Substitutions in a nanobody against a Bacteroidota response regulator receiver protein

The nanobody covers a largely hydrophobic helical patch on a response regulator receiver protein from Bacteroidota, along with the acidic residues and polar loops at its rim. All structures and effects described here come from computation, not from experiment.

Target sequence: MIKSNPKIFIVDDELLLSEMLTDYLKDQYEGFQIQSFSTGEACLQSLGEQPDVVVLDYYLNSKERDAANGIDILKQIKKRKRALPVIMLSSQESYGTAAQTIMYGAVHYVIKGQDAFKEIFELIKANV

Starting nanobody: EVQLVESGGRLVRTGGSLRLSCAASGFTFSDYLMGWFRQAPGKEREVVAAILSDGKTTTHASFVKGRFTISRDNAKNTVYLQMNSLKPEDTAVYYCAAALNVGGFKAEDFDYWGQGTQVTVSS

Co-folded model of the target and the binder:
Amino acid sequence: MIKSNPKIFIVDDELLLSEMLTDYLKDQYEGFQIQSFSTGEACLQSLGEQPDVVVLDYYLNSKERDAANGIDILKQIKKRKRALPVIMLSSQESYGTAAQTIMYGAVHYVIKGQDAFKEIFELIKANV
Amino acid sequence: EVQLVESGGRLVRTGGSLRLSCAASGFTFSDYLMGWFRQAPGKEREVVAAILSDGKTTTHASFVKGRFTISRDNAKNTVYLQMNSLKPEDTAVYYCAAALNVGGFKAEDFDYWGQGTQVTVSS
């Protein structure tokens, strides 16, 4: 990890998950500057703050009708900031879904298992 | 057989304190995150607090922040909820729950449930 104070965006509409992940990452490295967004739109409006990495929920604001909203936000992030690493986070264990997120430019796809937070931390270190 | 057995619920006065315990058996406790939920009459179950298997990473619902503290002892297969500065609004059945996945901390994200312990806070 090269930067002393990497800026991390977390985009997830589940507030308690975002808070727990934030606390976990800060416990691993106090230098992380972490900002959470409950919507993809708020994240997009804040990209001018130059985050170093985005952790993005695949089912962002998902109701039955809007499943996979995170793919749309991923595409928009990459349209504006192609080099910005995006780590996708999902409860879905689908090869096709993981391949799709990589095809649209995500650097990795993390399943929301017990070790997800550790995996996210290692991926952040690798990309900042 | 998986079992989660809550204990410690009772009647307490406003401003009082109470400690809940949940003894787990029948699964590898150290592989699971643990949560406390509560359900008041006529309401949906809601998460109160959760703790990862590392015993250090926690989250607490905003309505209990600063008053309740979740902890766990992996050697004893037990999760705890220390409840301080109790209010009548805290009156509910409290449930212990276990999950493999971090999810969104909704009831549907948890795999195993206890039968609950009643906490009643009087004026």

Numbering is sequential along each chain and follows no antibody scheme. Target L16, L17, M20, Y24 and F117 form the patch, bordered by E14, E19, D23, D27 and the loop from K112 to D115. The starting binder covers it mainly with CDR2 and CDR3, while binder K56, K65 and K106 form salt bridges with target D27, E19 and E14, respectively. Each design is made from, and compared with, the best design so far, called the parent.

The first design carries T57L in CDR2, where threonine rests against target M20 and Y24. Checked in silico, it looks like a downgrade, and the parent is kept. No reliable pose emerges, but the longer leucine may fit poorly in a space suited to a small, partly polar side chain.

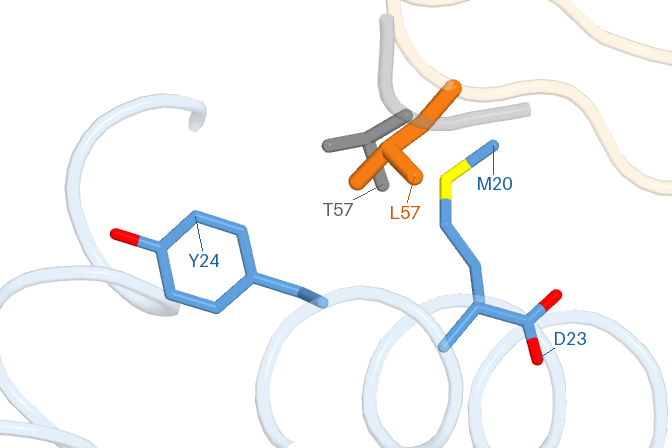
T57L is shown near target M20, D23 and Y24, with the old side chain gray, the new one orange and target residues blue. Only one of the repeated predictions is pictured each time, with dashes for its possible hydrogen bonds; the description keeps to bonds found in a majority of the models.

D31T replaces a CDR1 aspartate that grazes target Q114. The predicted outcome for engagement of the target is essentially no change. T31 gains a backbone hydrogen bond to Q114, apparently of little net value, and the substitution is not adopted.

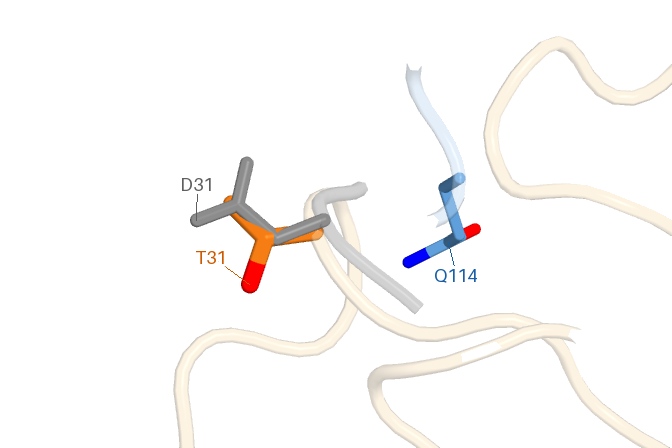
D31T is shown beside target Q114.

The next design combines S53M in CDR2 with L100G, G103K and F105R in CDR3. In the parent, S53 and G103 lightly touch target Q114 and L17, respectively, L100 shares a backbone hydrogen bond with Q114, and F105 covers target L16, L17 and M20. Compared with the parent, this binder shows a large loss of predicted affinity and cannot be placed with confidence. Putting arginine on the hydrophobic patch is a plausible cause, although no substitution is isolated.

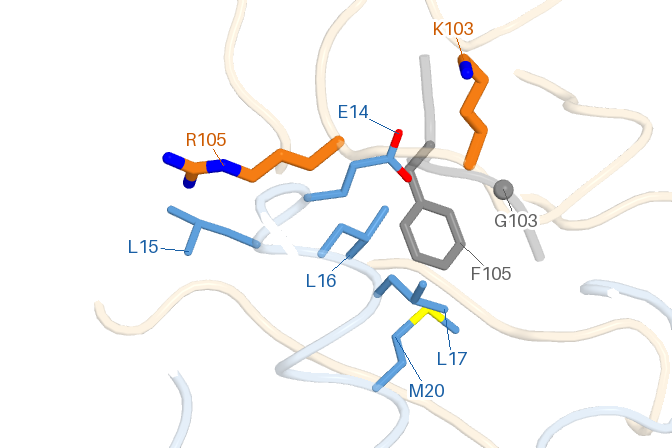
F105R and G103K are shown with target E14, L15, L16, L17 and M20.

A50W, S53T, V102T and G103I come together. Binder A50, S53 and G103 have marginal contacts with target M20, Q114 and L17, respectively, while V102 packs against target L17, K112 and F117. In silico, the set looks like a severe downgrade, with no dependable pose. Added bulk at 50 or 103, or a hydroxyl in the nonpolar surroundings of 102, could be responsible.

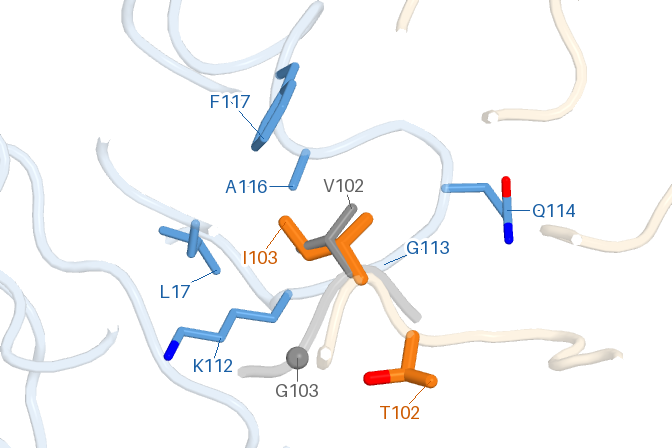
G103I and V102T are shown near target L17, K112 and F117.

L52Y alters the CDR2 leucine lying against target M20 and F117. The computed outcome for engagement is a large loss. The model gives no trustworthy placement, so new contacts are unknown, but a tyrosine ring is probably too large or too polar for this central position.

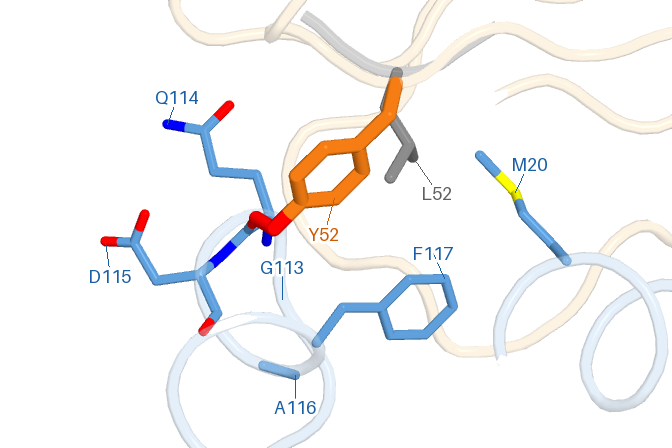
L52Y is shown with target M20 and the stretch from G113 to F117.

Another design carries S53D, V102I, F105L and K106R. Binder S53 skims target Q114, V102 and F105 share the hydrophobic patch, and K106 pairs with target E14. Relative to the parent, predicted affinity is about the same, so the starting design stays. I102 keeps target F117, L105 packs against target L16 and makes a backbone hydrogen bond to E14, and R106 bridges target D13 and E14. D53 remains marginal, and binder N101 gains contact with target G113. The CDR3 substitutions conserve hydrophobicity or charge, which may explain the tolerance.

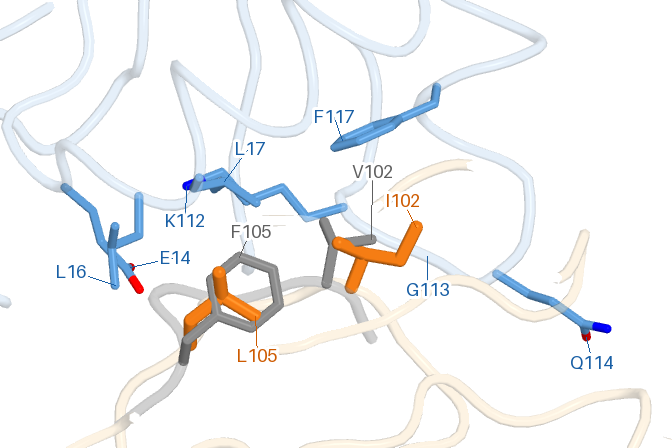
V102I and F105L are shown near target E14, L16, L17 and F117.

S53H, L100Y, F105L and E108R are tested as a group. Binder S53 and the backbone of L100 meet target Q114, F105 lies over target L16, L17 and M20, and E108 has no lasting target contact. The computational check points to an upgrade, and all four substitutions enter the new parent. H53 and Y100 both pack against Q114, and L105 again contacts L16 and hydrogen bonds to target E14. Binder L52 shifts from target M20 to Y24, while binder L33 picks up M20 and T59 picks up L16. Flanking the glutamine with two rings may help, as may removing an acid near an acidic target, but the credit cannot be divided.

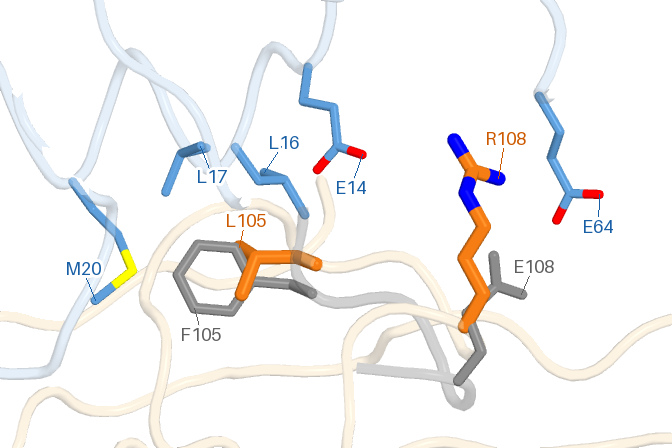
F105L and E108R are shown with target E14, L16, L17, M20 and E64.

D31G, L33I, Y100H and G103S are made on this parent. Binder D31 brushes target Q114, L33 and Y100 lean on target M20 and Q114, respectively, and G103 has a backbone hydrogen bond to target K112. The predicted result for engagement is a large loss. Without a credible pose the cause is unresolved, though disturbed packing at 33 or 100 is one possibility.

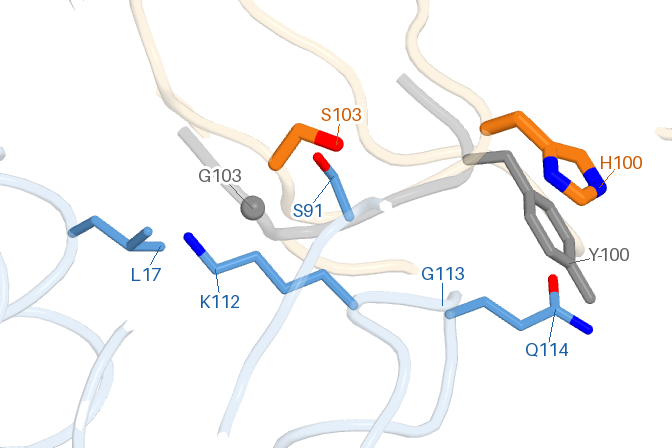
G103S and Y100H are shown near target L17, S91, K112 and Q114.

K106R alone changes a CDR3 lysine that now only just reaches target E14. Against the parent, the binder shows no appreciable change in modelled affinity. Arginine packs against E14 and forms a salt bridge, but such a pair at the rim may do little more than repay the cost of displacing water. Lysine is retained.

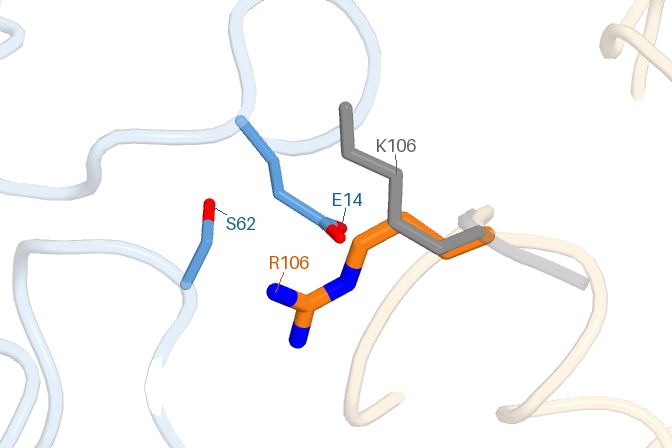
K106R is shown with target E14 and S62.

Y100T, L105Y, K106R and D109K all fall in CDR3. Binder Y100 contacts target Q114, L105 contacts target L16 and E14, and K106 and D109 both lie near E14. Evaluated in silico, the combination looks like a major downgrade and yields no reliable pose. Since K106R alone is neutral, the cause more likely involves the lost ring at 100, the added phenol at 105 or the charge reversal at 109.

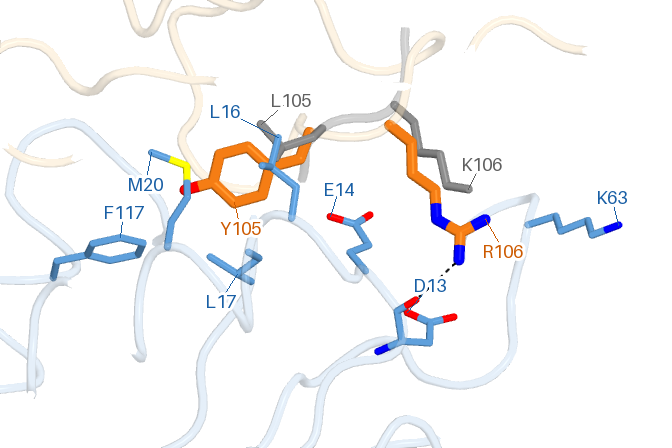
L105Y and K106R are shown near target D13, E14, L16, L17 and M20.

V102D replaces a valine that sits against target F117 and pairs its backbone with that of target K112. The expected effect on engagement is a large loss, and the binder has no well-defined placement. The likely reason is the cost of burying a carboxylate against a phenyl ring.

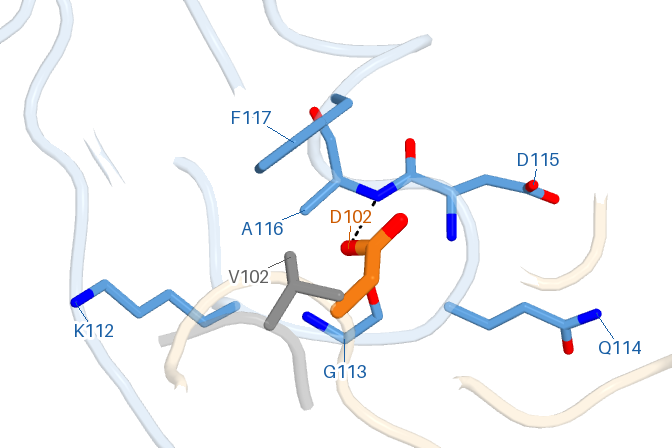
V102D is shown with target residues K112 through F117.

D109N neutralizes a binder aspartate lying close to the like-charged target E14. In comparison with the parent, the design loses predicted affinity. N109 makes only faint contact with E14, while binder N101 gains packing and a hydrogen bond at target S91. These contacts do not explain the loss; the aspartate may help to shape CDR3.

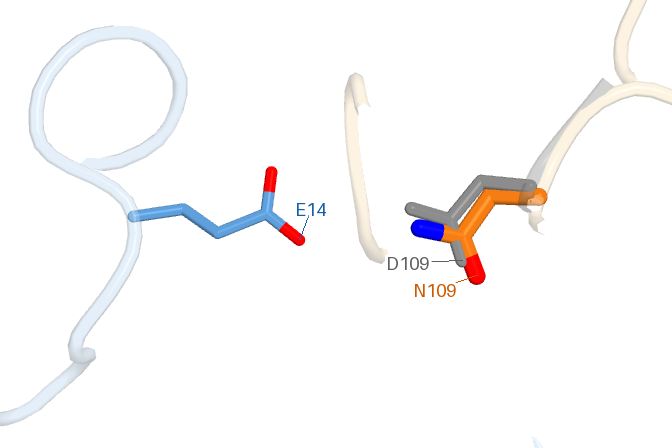
D109N is shown beside target E14.

V102Y returns to the valine between target K112 and F117. By computation, it looks like a downgrade. Y102 lies against target L17 and G113 instead of F117. Elsewhere, binder L52 leaves target Y24, K65 loses its salt bridge to target E19, and L105 loses its hydrogen bond to target E14. The ring seems too large for the site and may displace the whole binder.

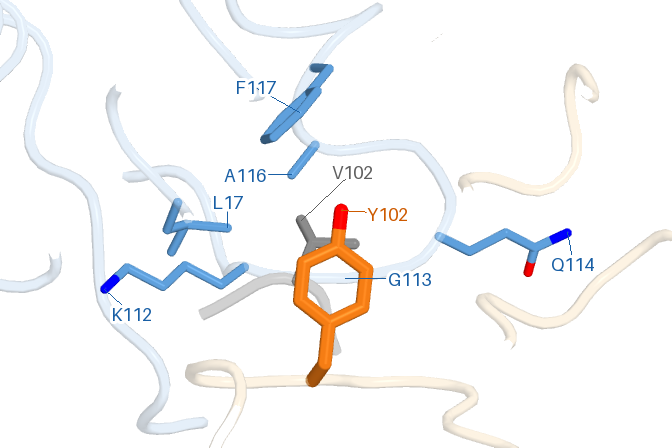
V102Y is shown near target L17, K112, G113 and F117.

D54N changes a CDR2 aspartate in glancing contact with target Y24. The predicted outcome for engagement is a large improvement, and this design becomes the parent. N54 itself still hardly meets Y24, but binder T57 now packs against target D23, T58 makes a backbone hydrogen bond to D23, and V102 pairs its backbone with that of target G113. Removing a negative charge plausibly lets CDR2 settle closer to the target helix bearing D23 and D27.

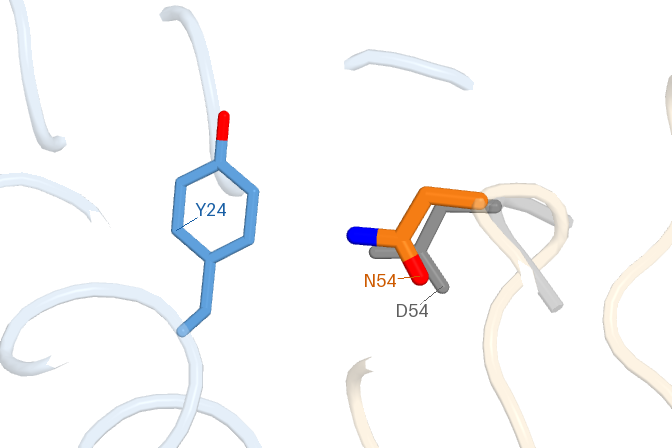
D54N is shown beside target Y24.

G103K adds a side chain where glycine loosely borders target E14, L17 and K112. Compared with the parent, the binder shows a gain in predicted affinity, and the substitution is carried forward. K103 packs against target S91 and binder L52 regains target M20, although some CDR3 contacts with target Q114 and L17 are lost. The long side chain probably uses surface that glycine cannot reach. Its earlier appearance in a poorly performing group shows how a combination can conceal a useful substitution, though the parent has also changed.

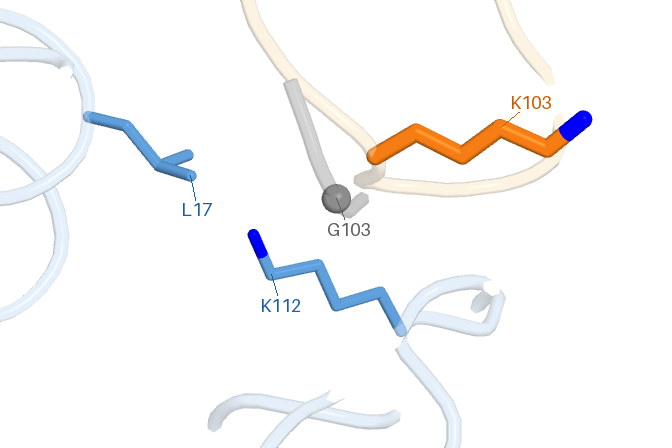
G103K is shown with target L17 and K112.

D31G, T57Q, V102A and L105D span the three CDRs. Binder D31 has a backbone hydrogen bond to target Q114, T57 lies against target M20, D23 and Y24, and V102 and L105 cover target F117 and L16, respectively. Checked in silico, the design looks like a steep downgrade, with no convincing pose. Trimming one hydrophobic side chain and replacing another with an acid near target E14 could both contribute, as could the longer residue at 57.

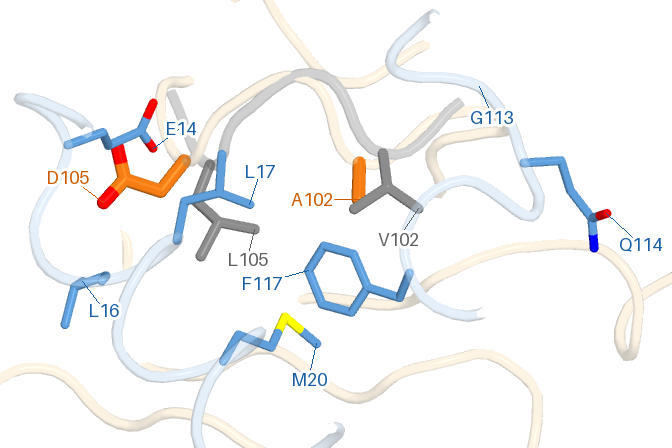
V102A and L105D are laid onto the parent's pose, near target E14, L16, L17 and F117.

K103Q exchanges the lysine resting on target S91. The computed outcome for engagement is no real change, and lysine stays. Q103 keeps the S91 contact and adds a hydrogen bond to the backbone of target K112, suggesting that reach matters more than positive charge here.

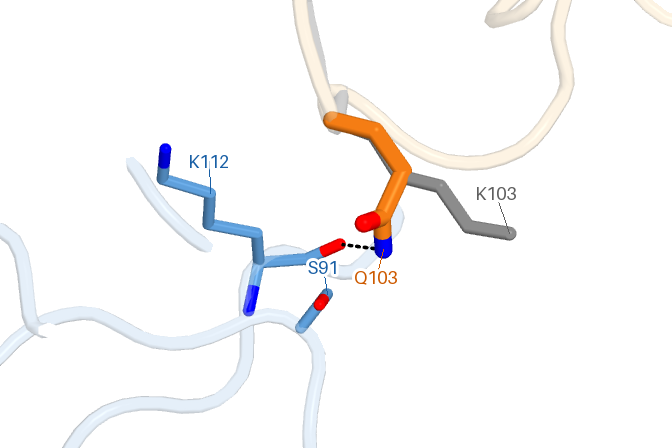
K103Q is shown with target S91 and K112.

L105T shortens the leucine that contacts target L16 and makes a backbone hydrogen bond to target E14. Relative to the parent, the binder shows a loss of predicted affinity. T105 preserves both interactions, and binder T59 even gains a hydrogen bond to target E19, so the contacts alone do not account for the result. The smaller, more polar threonine probably buries L16 less well.

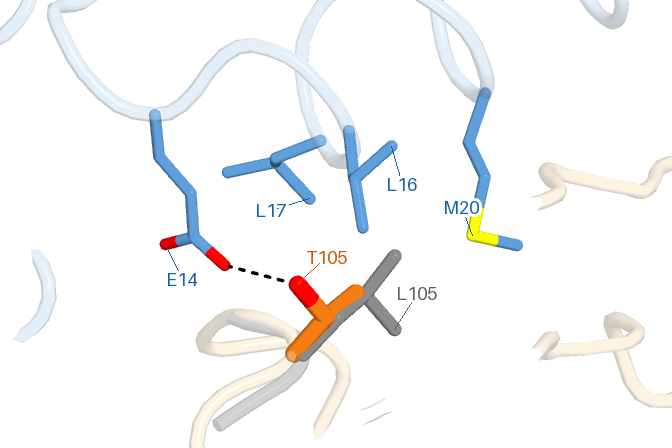
L105T is shown with target E14, L16, L17 and M20.

The best design overall carries S53H, D54N, L100Y, G103K, F105L and E108R. It has a confidently modelled interface and is predicted to engage the target far better than the starting nanobody.

Final sequence: EVQLVESGGRLVRTGGSLRLSCAASGFTFSDYLMGWFRQAPGKEREVVAAILHNGKTTTHASFVKGRFTISRDNAKNTVYLQMNSLKPEDTAVYYCAAAYNVKGLKARDFDYWGQGTQVTVSS

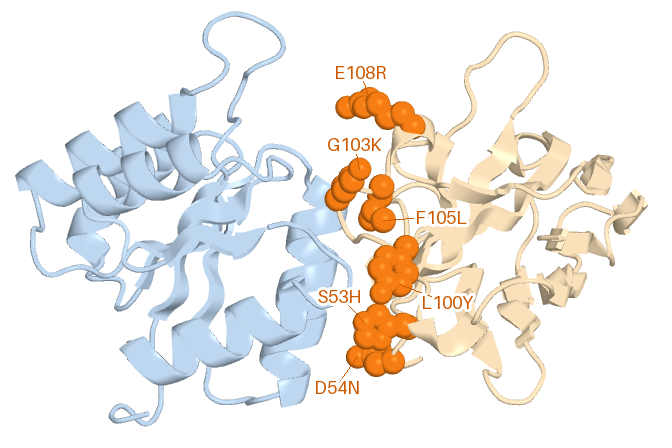
The final complex is shown with the target pale blue, the binder pale orange and the side chains that differ from the start as orange spheres.

The predictions favor a binder that covers the target's hydrophobic patch with closely fitting side chains: L33, L52 and T57 around target M20 and Y24, V102 on target F117, and L105 on target L16. Position 102 appears to need a compact aliphatic residue, and 105 a sizeable hydrophobic one. At the edge, the favored design sets the rings of H53 and Y100 against target Q114, although their benefit is seen only within a group, and reaches target S91 with lysine or glutamine at 103. Along the acidic helix, it has neutral asparagine at 54 and keeps the K56 and K65 salt bridges.

The predictions argue against tyrosine at binder positions 52 and 102, leucine at 57, aspartate at 102 and threonine at 105. They also favor judging charge site by site, since neutralizing binder D54 helps greatly while neutralizing D109 hurts. An extra hydrogen bond or salt bridge at the rim, as at binder 31 or 106, brings no predicted gain by itself.